The target is antibiotic biosynthesis monooxygenase from Ilumatobacter sp.

Target sequence (residues unprefixed): MAADQPIIIIGHIDVDPADRDTVVAATADLQRSTREDEPGCLTYTIAADPADPGRIQIVEMWADAATLEAHFQHPNFAATGAAMRAVQRLGGSAMKYRVDATAQVRGPDGGATATFPEG

Starting antibody Fv (heavy chain H:, light chain L:, each numbered sequentially): VH: DVQLQESGPSLVKPSQTLSLTCSVTGDSVATGIWSWIRKFPGNRLEYMGYVILRDEADYNPSLKSRISITRDTSKNQYYLDLNSVTTEDTATYYCANFYLRYWGQGTLVTVSA VL: DIVLTQSPATLSVTPGNSVSLSCRASQSVYTNLHWYQQKSHESPRLLIKAASKRASGIPSRFSGSGSGTDFTLSINSVETEDFGMYFCQQESATSFTFGGGTKLEIK

Structure prediction before any mutation:
């Protein structure tokens, strides 16, 4: 049995630029409810990409696989899907990442580092 | 505060279409998710479905062939149409937001010859 | 469909006493279980969301507990304004269903 590790989801959905902001706005209450009401939701954001007018960025972090699976069974997930289906999807992808290490980007001296501390 | 109010006929004949309006104040129909619920005689509640942007909707499977929920964002209203009604559709109909936090007062619709 | 069974169907209580209302789901609903109060001639009022979270404006004498299939609504020191119907409701990706209700009445 693998240890319970956080899962990060990074993805995007591409839509017609004329539809993007309307779709993102339609998910606002769903995002709030996901953050507030779903156990194990650590990060949840669906947002317009300011550099790409047709792109919606998706960033999520879940405490473990069980809480992410419960999210897939939640009405917030289904209704978010309905909002996305209301417009033509031009592309997209989403990847999940199992977290084996976490460290602050800035170390004790305030400097940015890509190095993880030795355990 | 968000307020919802149902309007429409209180009496509908069998085989006709039941049509109700929900007027929303204090929030935008354009950006929300909006539901219809009904309560039968005997206190049984049934979730009927919701509508989201561009009239995308999700309906209770038991009603799927007869139900339509739509919006008019210029009037800040959304609507229920239930086709081919029978006396079994007699109920109090409520509009509500998606999370069922805000409810209308309810409107009794009787289906009778 | 997920069936919610509420018990008892009717519960008689003297004001000031505490009560517990049961809701049992036919399969796990995780914590996606909500409680509503409906008084005569009024619309349903959300009391508890997500099994245990009081909705805004709900008195602290109301509390909820449970996960999976067994859920409880507790009312400490029932007040006369608390009499009426209580419904549980589940929300899933595929369906929203209500329990049959518990009537809370004065003993």
């Amino acid at each position: 049995m693998a240890a319970d590790q956080p899962i990060i989801i990074i993805g995007h959905i591409d839509v017609d630029p004329a539809d993007r902001d309307t779709v993102v706005a339609a998910t606002a209450d769903l995002q709030r409810s996901t953050r507030e009401d779903e156990p194990g939701c650590l990060t949840y954001t669906i947002a317009a990409d300011p550099a790409d007018p047709g792109r919606i960025q998706i960033v999520e972090m879940w405490a473990d696989a069980a809480t992410l699976e419960a999210h897939f069974q939640h009405p917030n997930f289904a209704a978010t899907g309905a909002a996305m289906r209301a417009v033509q999807r031009l592309g997209g992808s989403a990847m999940k990442y199992r977290v084996d290490a976490t460290a602050q980007v800035r170390g004790p001296d305030g400097g940015a580092t890509a190095t993880f501390p030795e355990g | 505060d968000v307020q919802l109010q149902e309007s429409g006929p209180s009496l509908v004949k069998p085989s006709q279409t039941l049509s109700l309006t929900c007027s929303v104040t204090g929030d935008s129909v354009a950006t929300g998710i909006w539901s219809w619920i009904r309560k039968f005689p005997g206190n049984r509640l049934e979730y009927m479905g919701y509508v989201i942007l561009r009239d995308e909707a999700d309906y209770n499977p038991s009603l799927k062939s007869r139900i339509s929920i739509t919006r008019d964002t210029s009037k800040n209203q959304y609507y229920l149409d239930l086709n081919s009604v029978t006396t079994e559709d007699t109920a109090t109909y409520y509009c509500a937001n998606f999370y069922l936090r805000y409810w209308g007062q309810g409107t009794l619709v009787t289906v009778s010859a | 469909d997920i069936v919610l069974t509420q018990s008892p169907a009717t519960l008689s209580v003297t004001p000031g006493n505490s009560v517990s209302l049961s809701c049992r789901a036919s399969q796990s609903v995780y914590t996606n279980l909500h409680w509503y109060q409906q008084k005569s001639h009024e619309s349903p009022r959300l009391l508890i969301k997500a099994a245990s979270k009081r909705a805004s404006g709900i008195p602290s004498r109301f509390s909820g507990s449970g996960s999976g299939t067994d859920f409880t609504l507790s009312i400490n020191s029932v007040e006369t304004e608390d009499f009426g119907m209580y419904f549980c409701q589940q929300e899933s990706a595929t369906s929203f269903t209500f329990g049959g209700g518990t009537k809370l009445e004065i003993k």

All structures and outcomes here are computed predictions, so real binding may differ.

## Candidate 1: CDR-H1

Problem: The starting design is our template, the best so far. What does H:Thr31Met do to it?

Solution: The candidate scores level with the template, which stays. The threonine only grazes Ala25 and Ala26 on a target helix. The longer methionine packs against Ala25, but H:Glu56 loses contact with Ala86.

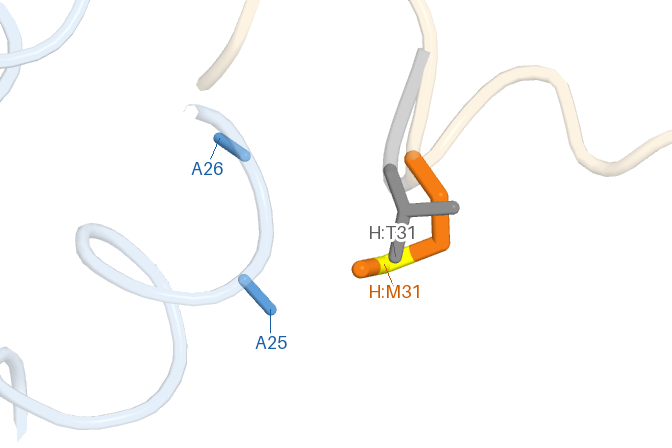
H:Thr31Met near Ala25 and Ala26, with the old side chain in gray, the new one in orange and target residues in blue. Each close-up shows one of several predicted models, with close polar atoms joined by dashes; the text counts only contacts that most of the models share.

## Candidate 2: two lysines

Problem: What happens with L:Lys49Asn in the framework and L:Lys53Tyr in CDR-L2?

Solution: The pair scores far below the template, and no reliable complex is predicted. Both lysines form salt bridges with Asp37, and L:Lys53 also hydrogen bonds to the Glu36 backbone. Neutral replacements probably leave this acidic patch without a partner.

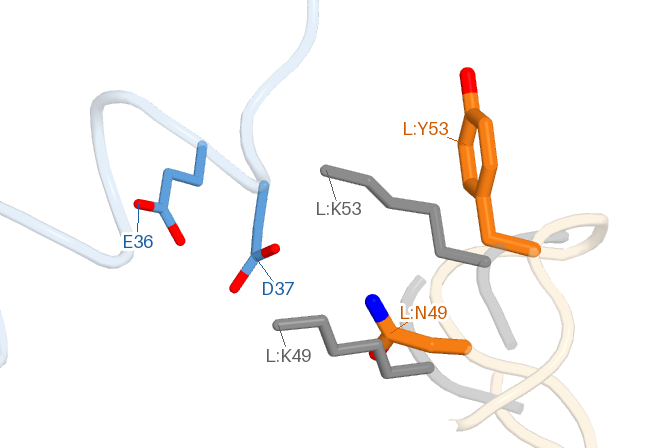
L:Lys49Asn and L:Lys53Tyr beside Glu36 and Asp37.

## Candidate 3: CDR-L3

Problem: How does L:Ser92Asn compare?

Solution: It ties with the template and is set aside. Serine brushes Gln73, His74 and Pro75, while asparagine brushes Gln73 and Pro75. Neither polar side chain engages the target closely.

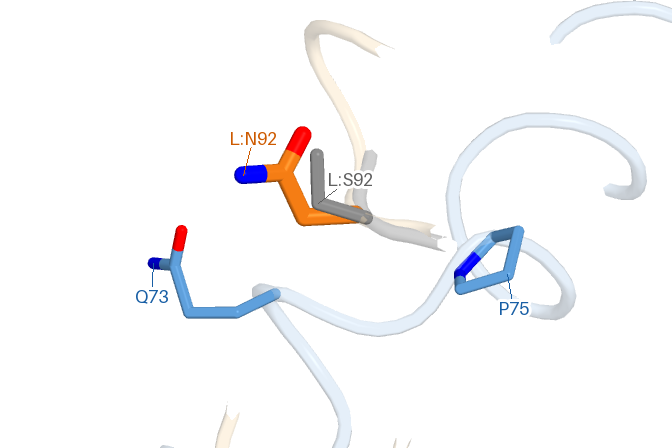
L:Ser92Asn near Gln73 and Pro75.

## Candidate 4: both CDR3 loops

Problem: What follows from H:Tyr99Asn together with L:Ala93Asn?

Solution: This candidate scores well below the template and has no dependable pose. H:Tyr99 packs on Ser33 and hydrogen bonds to Asn76, a span that asparagine may be too short to cover. L:Ala93 lies against Gln73, joined by a hydrogen bond between their backbones. Either mutation could be responsible.

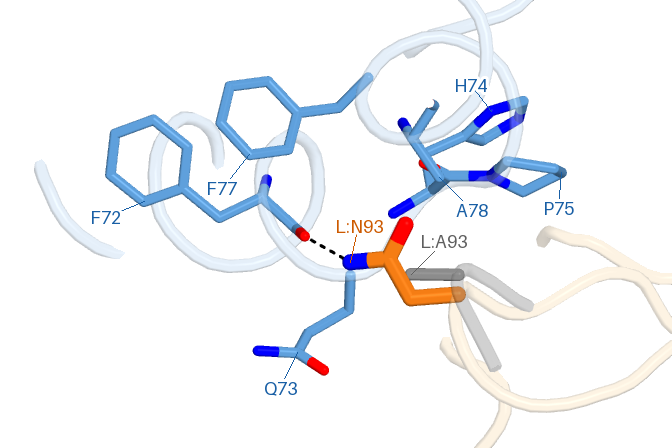
L:Ala93Asn and the target stretch around Gln73, His74 and Pro75.

## Candidate 5: CDR-H2 and CDR-L2

Problem: Where does H:Tyr50Leu with L:Lys53Tyr land?

Solution: It scores far below the template, with an uncertain placement on the target. The mutations remove the ring that rests on Ala79 and a positive charge facing Asp37. L:Lys53Tyr also appears in candidate 2, which makes it a suspect, but it is never tested alone.

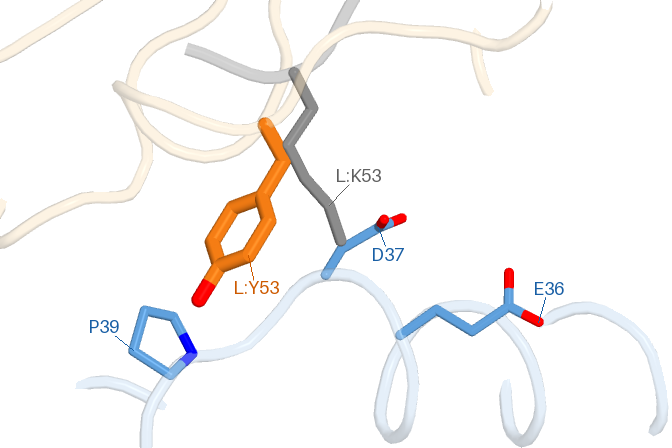
L:Lys53Tyr near Glu36, Asp37 and Pro39.

## Candidate 6: CDR-H2 and CDR-H3

Problem: What comes of combining H:Ile52Leu and H:Tyr99His?

Solution: The combination scores above the template and replaces it. Leucine keeps isoleucine's packing on Ala82 and Ala83. Histidine retains tyrosine's contacts with Ser33 and Asn76, adding a hydrogen bond to Ser33 and packing on Leu30. Its compact ring, with two nitrogens available for hydrogen bonding, plausibly suits this partly polar spot, though the mutations share the credit.

Elsewhere, L:Lys49 gains a salt bridge to Glu36, L:Ala50 meets Asp37 and H:Thr31 meets Ala25. H:Tyr50 leaves Ala79, and the salt bridges from H:Glu56 to Arg85 and L:Lys53 to Asp37 disappear.

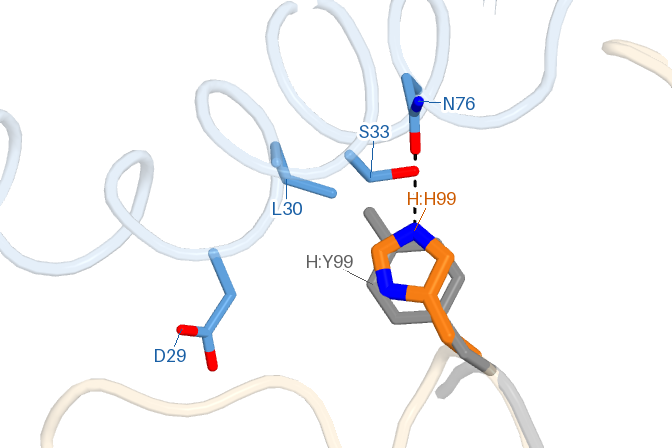
H:Tyr99His among Asp29, Leu30, Ser33 and Asn76.

## Candidate 7: a hydroxyl in CDR-L1

Problem: Does L:Tyr30Phe make a difference?

Solution: It scores about the same, so the template stays. Phenylalanine packs on Ala70 and Gln73 just as tyrosine does, suggesting that the hydroxyl contributes little.

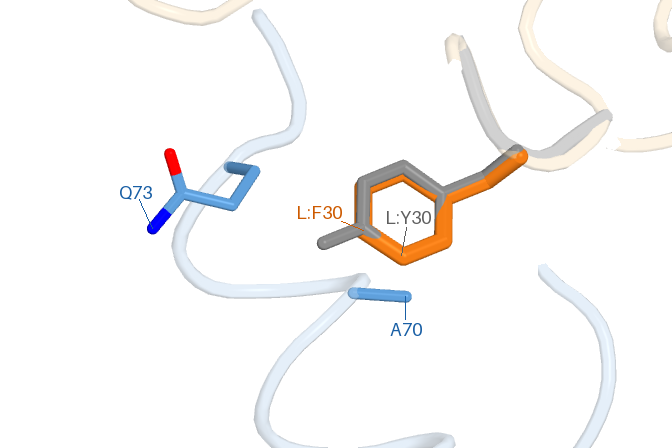
L:Tyr30Phe beside Ala70 and Gln73.

## Candidate 8: a ring in CDR-L1

Problem: And what about L:Tyr30Asn at the same position?

Solution: This also scores on a par with the template, which is kept. Asparagine gives up the packing on Gln73 and hardly reaches Ala70. Even the ring appears dispensable, so a visible contact need not be an important one.

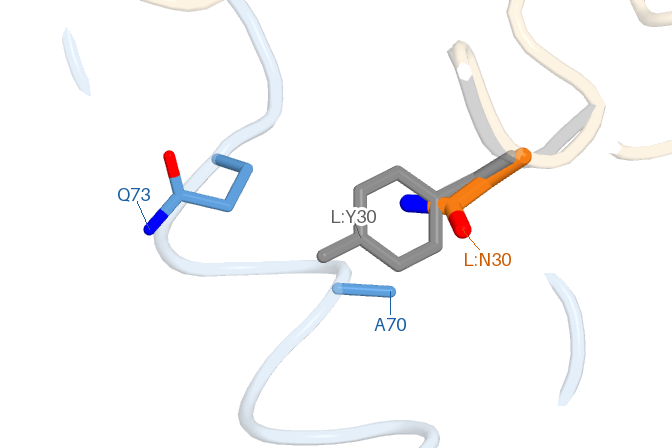
L:Tyr30Asn near Ala70 and Gln73.

## Candidate 9: two heavy-chain loops

Problem: How do H:Leu53Arg and H:His99Ile fare together?

Solution: They score far below the template, leaving no trustworthy pose. H:Leu53 sits among Thr22, Val23, Ala83 and Ala86, a largely nonpolar surface likely to suit a charge poorly. Isoleucine cannot make histidine's side-chain hydrogen bonds to Ser33 and Asn76. Either mismatch might explain the drop.

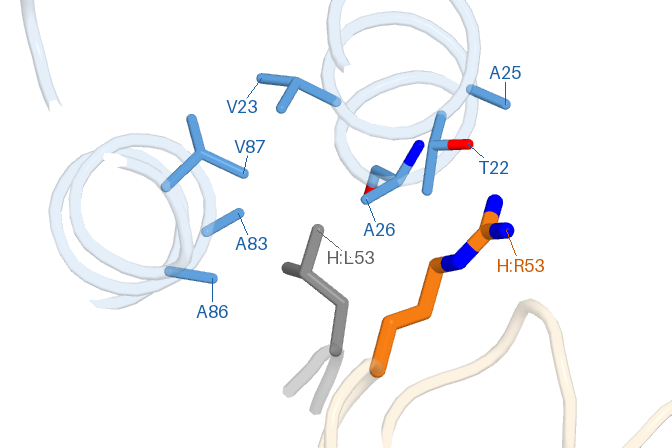
H:Leu53Arg near Thr22, Val23, Ala83 and Ala86.

## Candidate 10: CDR-L2

Problem: What is the effect of L:Ala50Ser?

Solution: The score barely moves, and the template stands. Alanine packs against Asp37, whereas serine only skims it, and the new hydroxyl finds no hydrogen bond to the target. H:His99 also loses its contact with Leu30, at no evident cost.

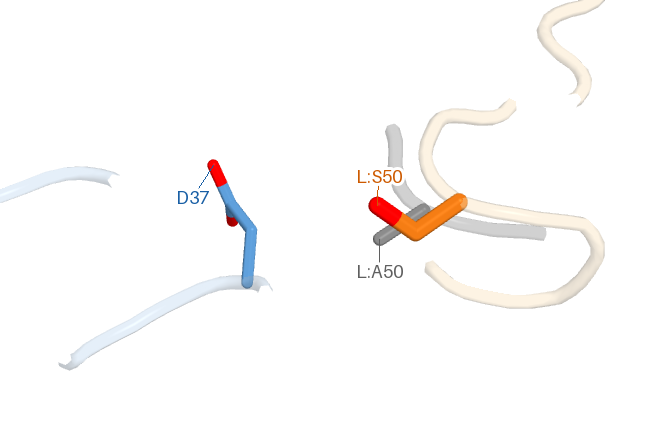
L:Ala50Ser beside Asp37.

## Candidate 11: a charge in CDR-H2

Problem: What does the switch from acidic to hydrophobic in H:Glu56Ile bring?

Solution: It scores even with the template and is not kept. Glutamate packs on Ala82 and Ala86, isoleucine on Ala86 alone. The salt bridge to Arg85 is already absent from the template, which may be why the charge is not missed.

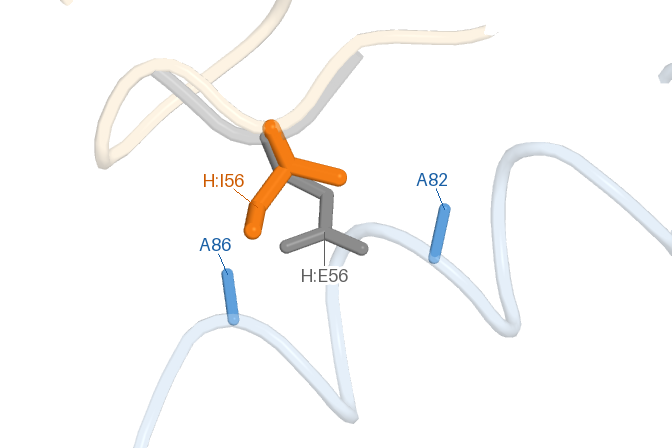
H:Glu56Ile near Ala82 and Ala86.

## Candidate 12: two phenylalanines

Problem: How does the design respond to H:Phe98Glu plus L:Phe96Val?

Solution: It scores far below the template, and its pose cannot be trusted. H:Phe98 covers Leu30, Pro75 and Ala79, while L:Phe96 also presses on Pro75. Glutamate brings a charge to this hydrophobic patch and valine has less reach. Burying the charge is a likely penalty, though the effects are not separated.

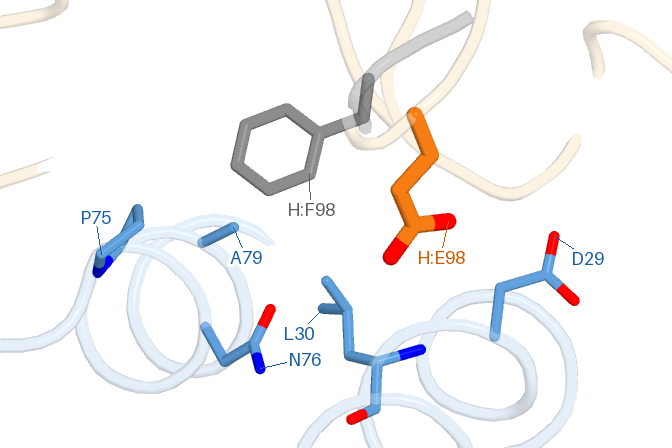
H:Phe98Glu, laid onto the earlier design's pose, near Leu30, Pro75 and Ala79.

## Candidate 13: a charge in CDR-L3

Problem: Where does L:Glu91Met stand?

Solution: This single mutation scores above the template and is carried forward. Both residues pack on Pro75, and L:Ala50 loses its contact with Asp37, so added contacts do not explain the gain. Chemistry may: glutamate is costly to pull out of water against a proline ring, whereas methionine offers similar reach without the charge.

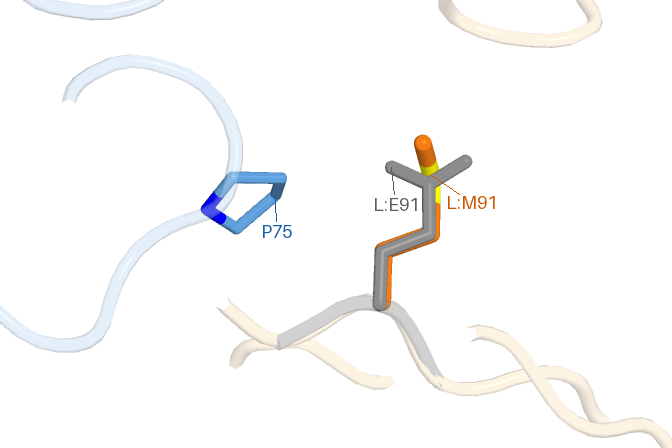
L:Glu91Met against Pro75.

## Candidate 14: positions 92 and 96

Problem: What do L:Ser92Ala and L:Phe96Arg do together in CDR-L3?

Solution: Scoring above the template, this pair takes its place. Alanine, like serine, only grazes Gln73, His74 and Pro75. Arginine packs on Pro75 as phenylalanine does, perhaps through the hydrocarbon part of its side chain.

Elsewhere, H:Tyr50 regains Ala79, L:Ala50 regains Asp37 and L:Lys53 hydrogen bonds to the Glu36 backbone. Packing is lost between H:Leu53 and Thr22, H:Glu56 and Ala82, and L:Tyr30 and Gln73. These shifts give no clear reason for the gain, and neither mutation can be credited alone.

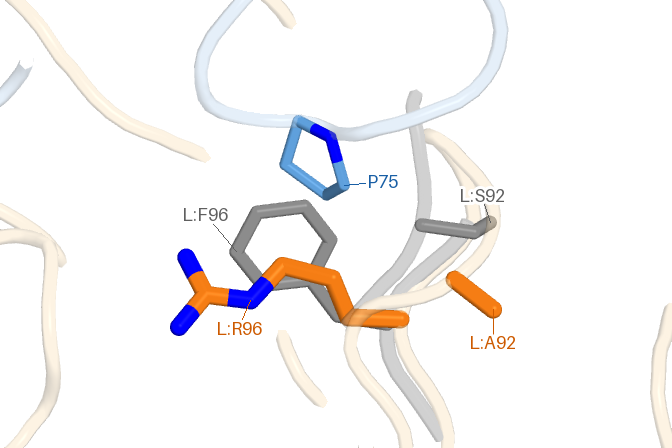
L:Ser92Ala and L:Phe96Arg near Pro75, with the old binder laid onto the new pose.

## Candidate 15: positions 92 and 93

Problem: What happens when L:Ala92Thr and L:Ala93Gln enlarge neighboring side chains?

Solution: The result scores below the template and is dropped. Both alanines touch the target only lightly, as does the new threonine. Glutamine packs on Gln73 and Ala78 and forms a backbone hydrogen bond with Gln73. Despite this and some new packing elsewhere, L:Met91 loses its packing and backbone hydrogen bond with His74, and H:Tyr50 leaves Ala79. The loop may be trading a more valuable grip for a lesser one.

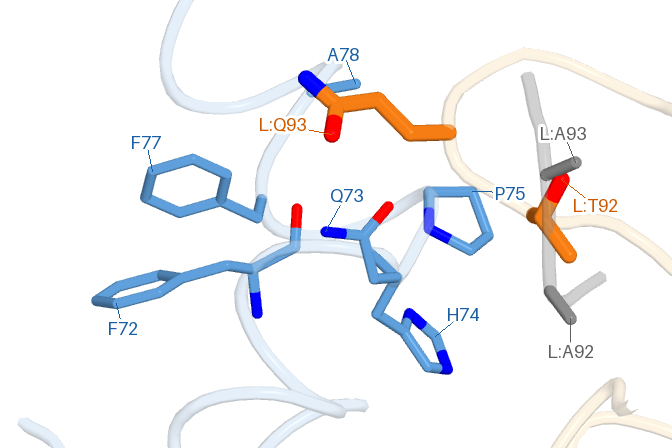
L:Ala93Gln and L:Ala92Thr near Gln73, His74, Pro75 and Ala78, with the old binder laid onto the new pose.

## Candidate 16: CDR-L1 and CDR-L3

Problem: How does L:Thr31Ser paired with L:Met91Phe compare?

Solution: The pair scores below the template, which remains. Threonine skims Asp37 and Pro39, serine only Pro39. Phenylalanine preserves methionine's packing on His74 and Pro75 and its backbone hydrogen bond to His74. The contacts leave the decline unexplained, though a rigid ring may fit less easily than flexible methionine.

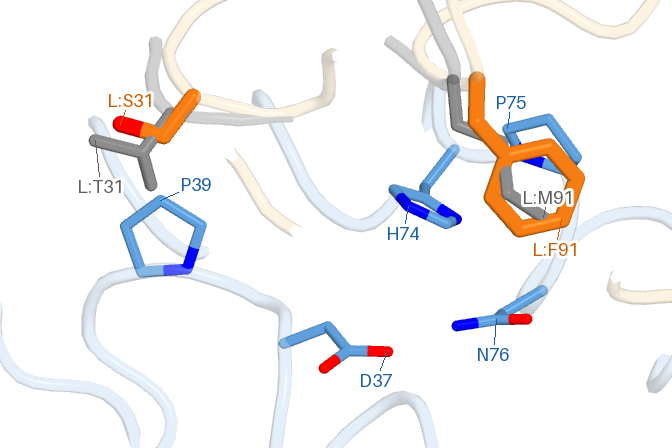
L:Met91Phe and L:Thr31Ser with Asp37, Pro39, His74 and Pro75.

## Candidate 17: two aromatic rings

Problem: What is the result of H:Leu53Phe with L:Ala93Tyr?

Solution: The candidate scores alongside the template and is not adopted. Leucine packs on Ala83 and Ala86, while phenylalanine spreads over Thr22, Val23, Ala26, Ala86 and Val87. Tyrosine turns alanine's light touch on Gln73 into packing. The rings are accommodated, but their wider coverage brings no net gain.

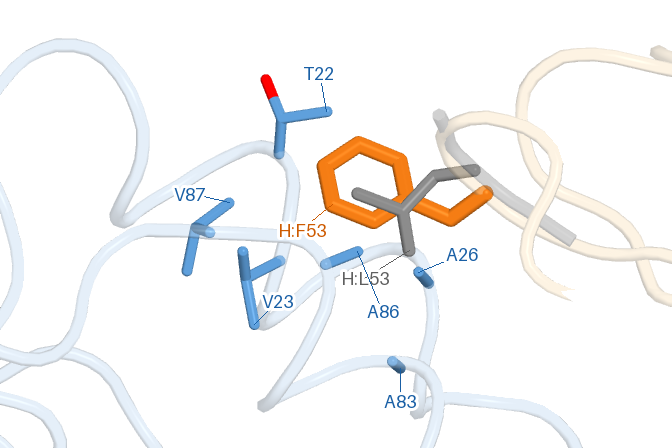
H:Leu53Phe among Thr22, Val23, Ala26, Ala83, Ala86 and Val87.

## What the predictions favor

The best design is candidate 14, which scores far above the start and has a confidently predicted interface. It carries H:Ile52Leu, H:Tyr99His, L:Glu91Met, L:Ser92Ala and L:Phe96Arg.

Final sequence: VH: DVQLQESGPSLVKPSQTLSLTCSVTGDSVATGIWSWIRKFPGNRLEYMGYVLLRDEADYNPSLKSRISITRDTSKNQYYLDLNSVTTEDTATYYCANFHLRYWGQGTLVTVSA VL: DIVLTQSPATLSVTPGNSVSLSCRASQSVYTNLHWYQQKSHESPRLLIKAASKRASGIPSRFSGSGSGTDFTLSINSVETEDFGMYFCQQMAATSRTFGGGTKLEIK

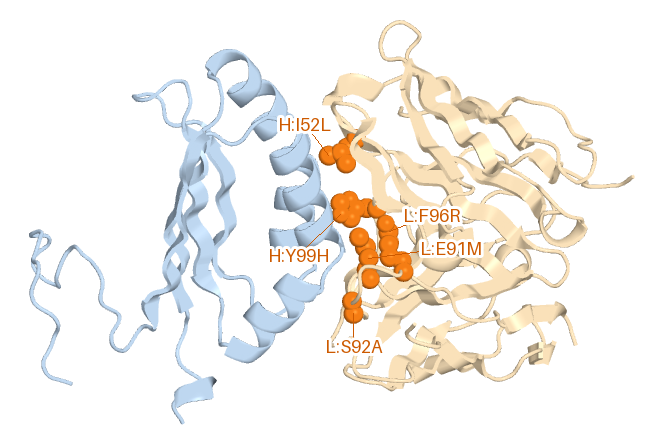
The final complex, with the target in pale blue, the binder in pale orange and side chains that differ from the start as orange spheres.

The predictions favor nonpolar cover for the target's Leu30, Pro75 and Ala79, supplied by H:Phe98 and L:Met91. Methionine in place of L:Glu91 is the only gain traced to a single mutation. Beside this patch, Ser33 and Asn76 suit a hydrogen-bonding ring such as H:His99, and L:Arg96 is accommodated against Pro75.

Farther out, the favored design sets hydrophobic H:Leu52 and H:Leu53 against Ala82, Ala83 and Ala86, and keeps H:Tyr50 on Ala79. Positive side chains face the acidic residues: L:Lys49 and L:Lys53 at Glu36 and Asp37, and H:Arg54 at Asp19. H:31, H:56, L:30 and L:50 tolerate the substitutions tried.

The cautions all come from paired mutations, so they are tentative. The predictions disfavor removing the lysines, putting charge at H:53 or H:98, placing asparagine or isoleucine at H:99, and adding bulk to CDR-L3 at the expense of its hold on His74. Matching each patch's chemistry appears to matter more than adding contacts.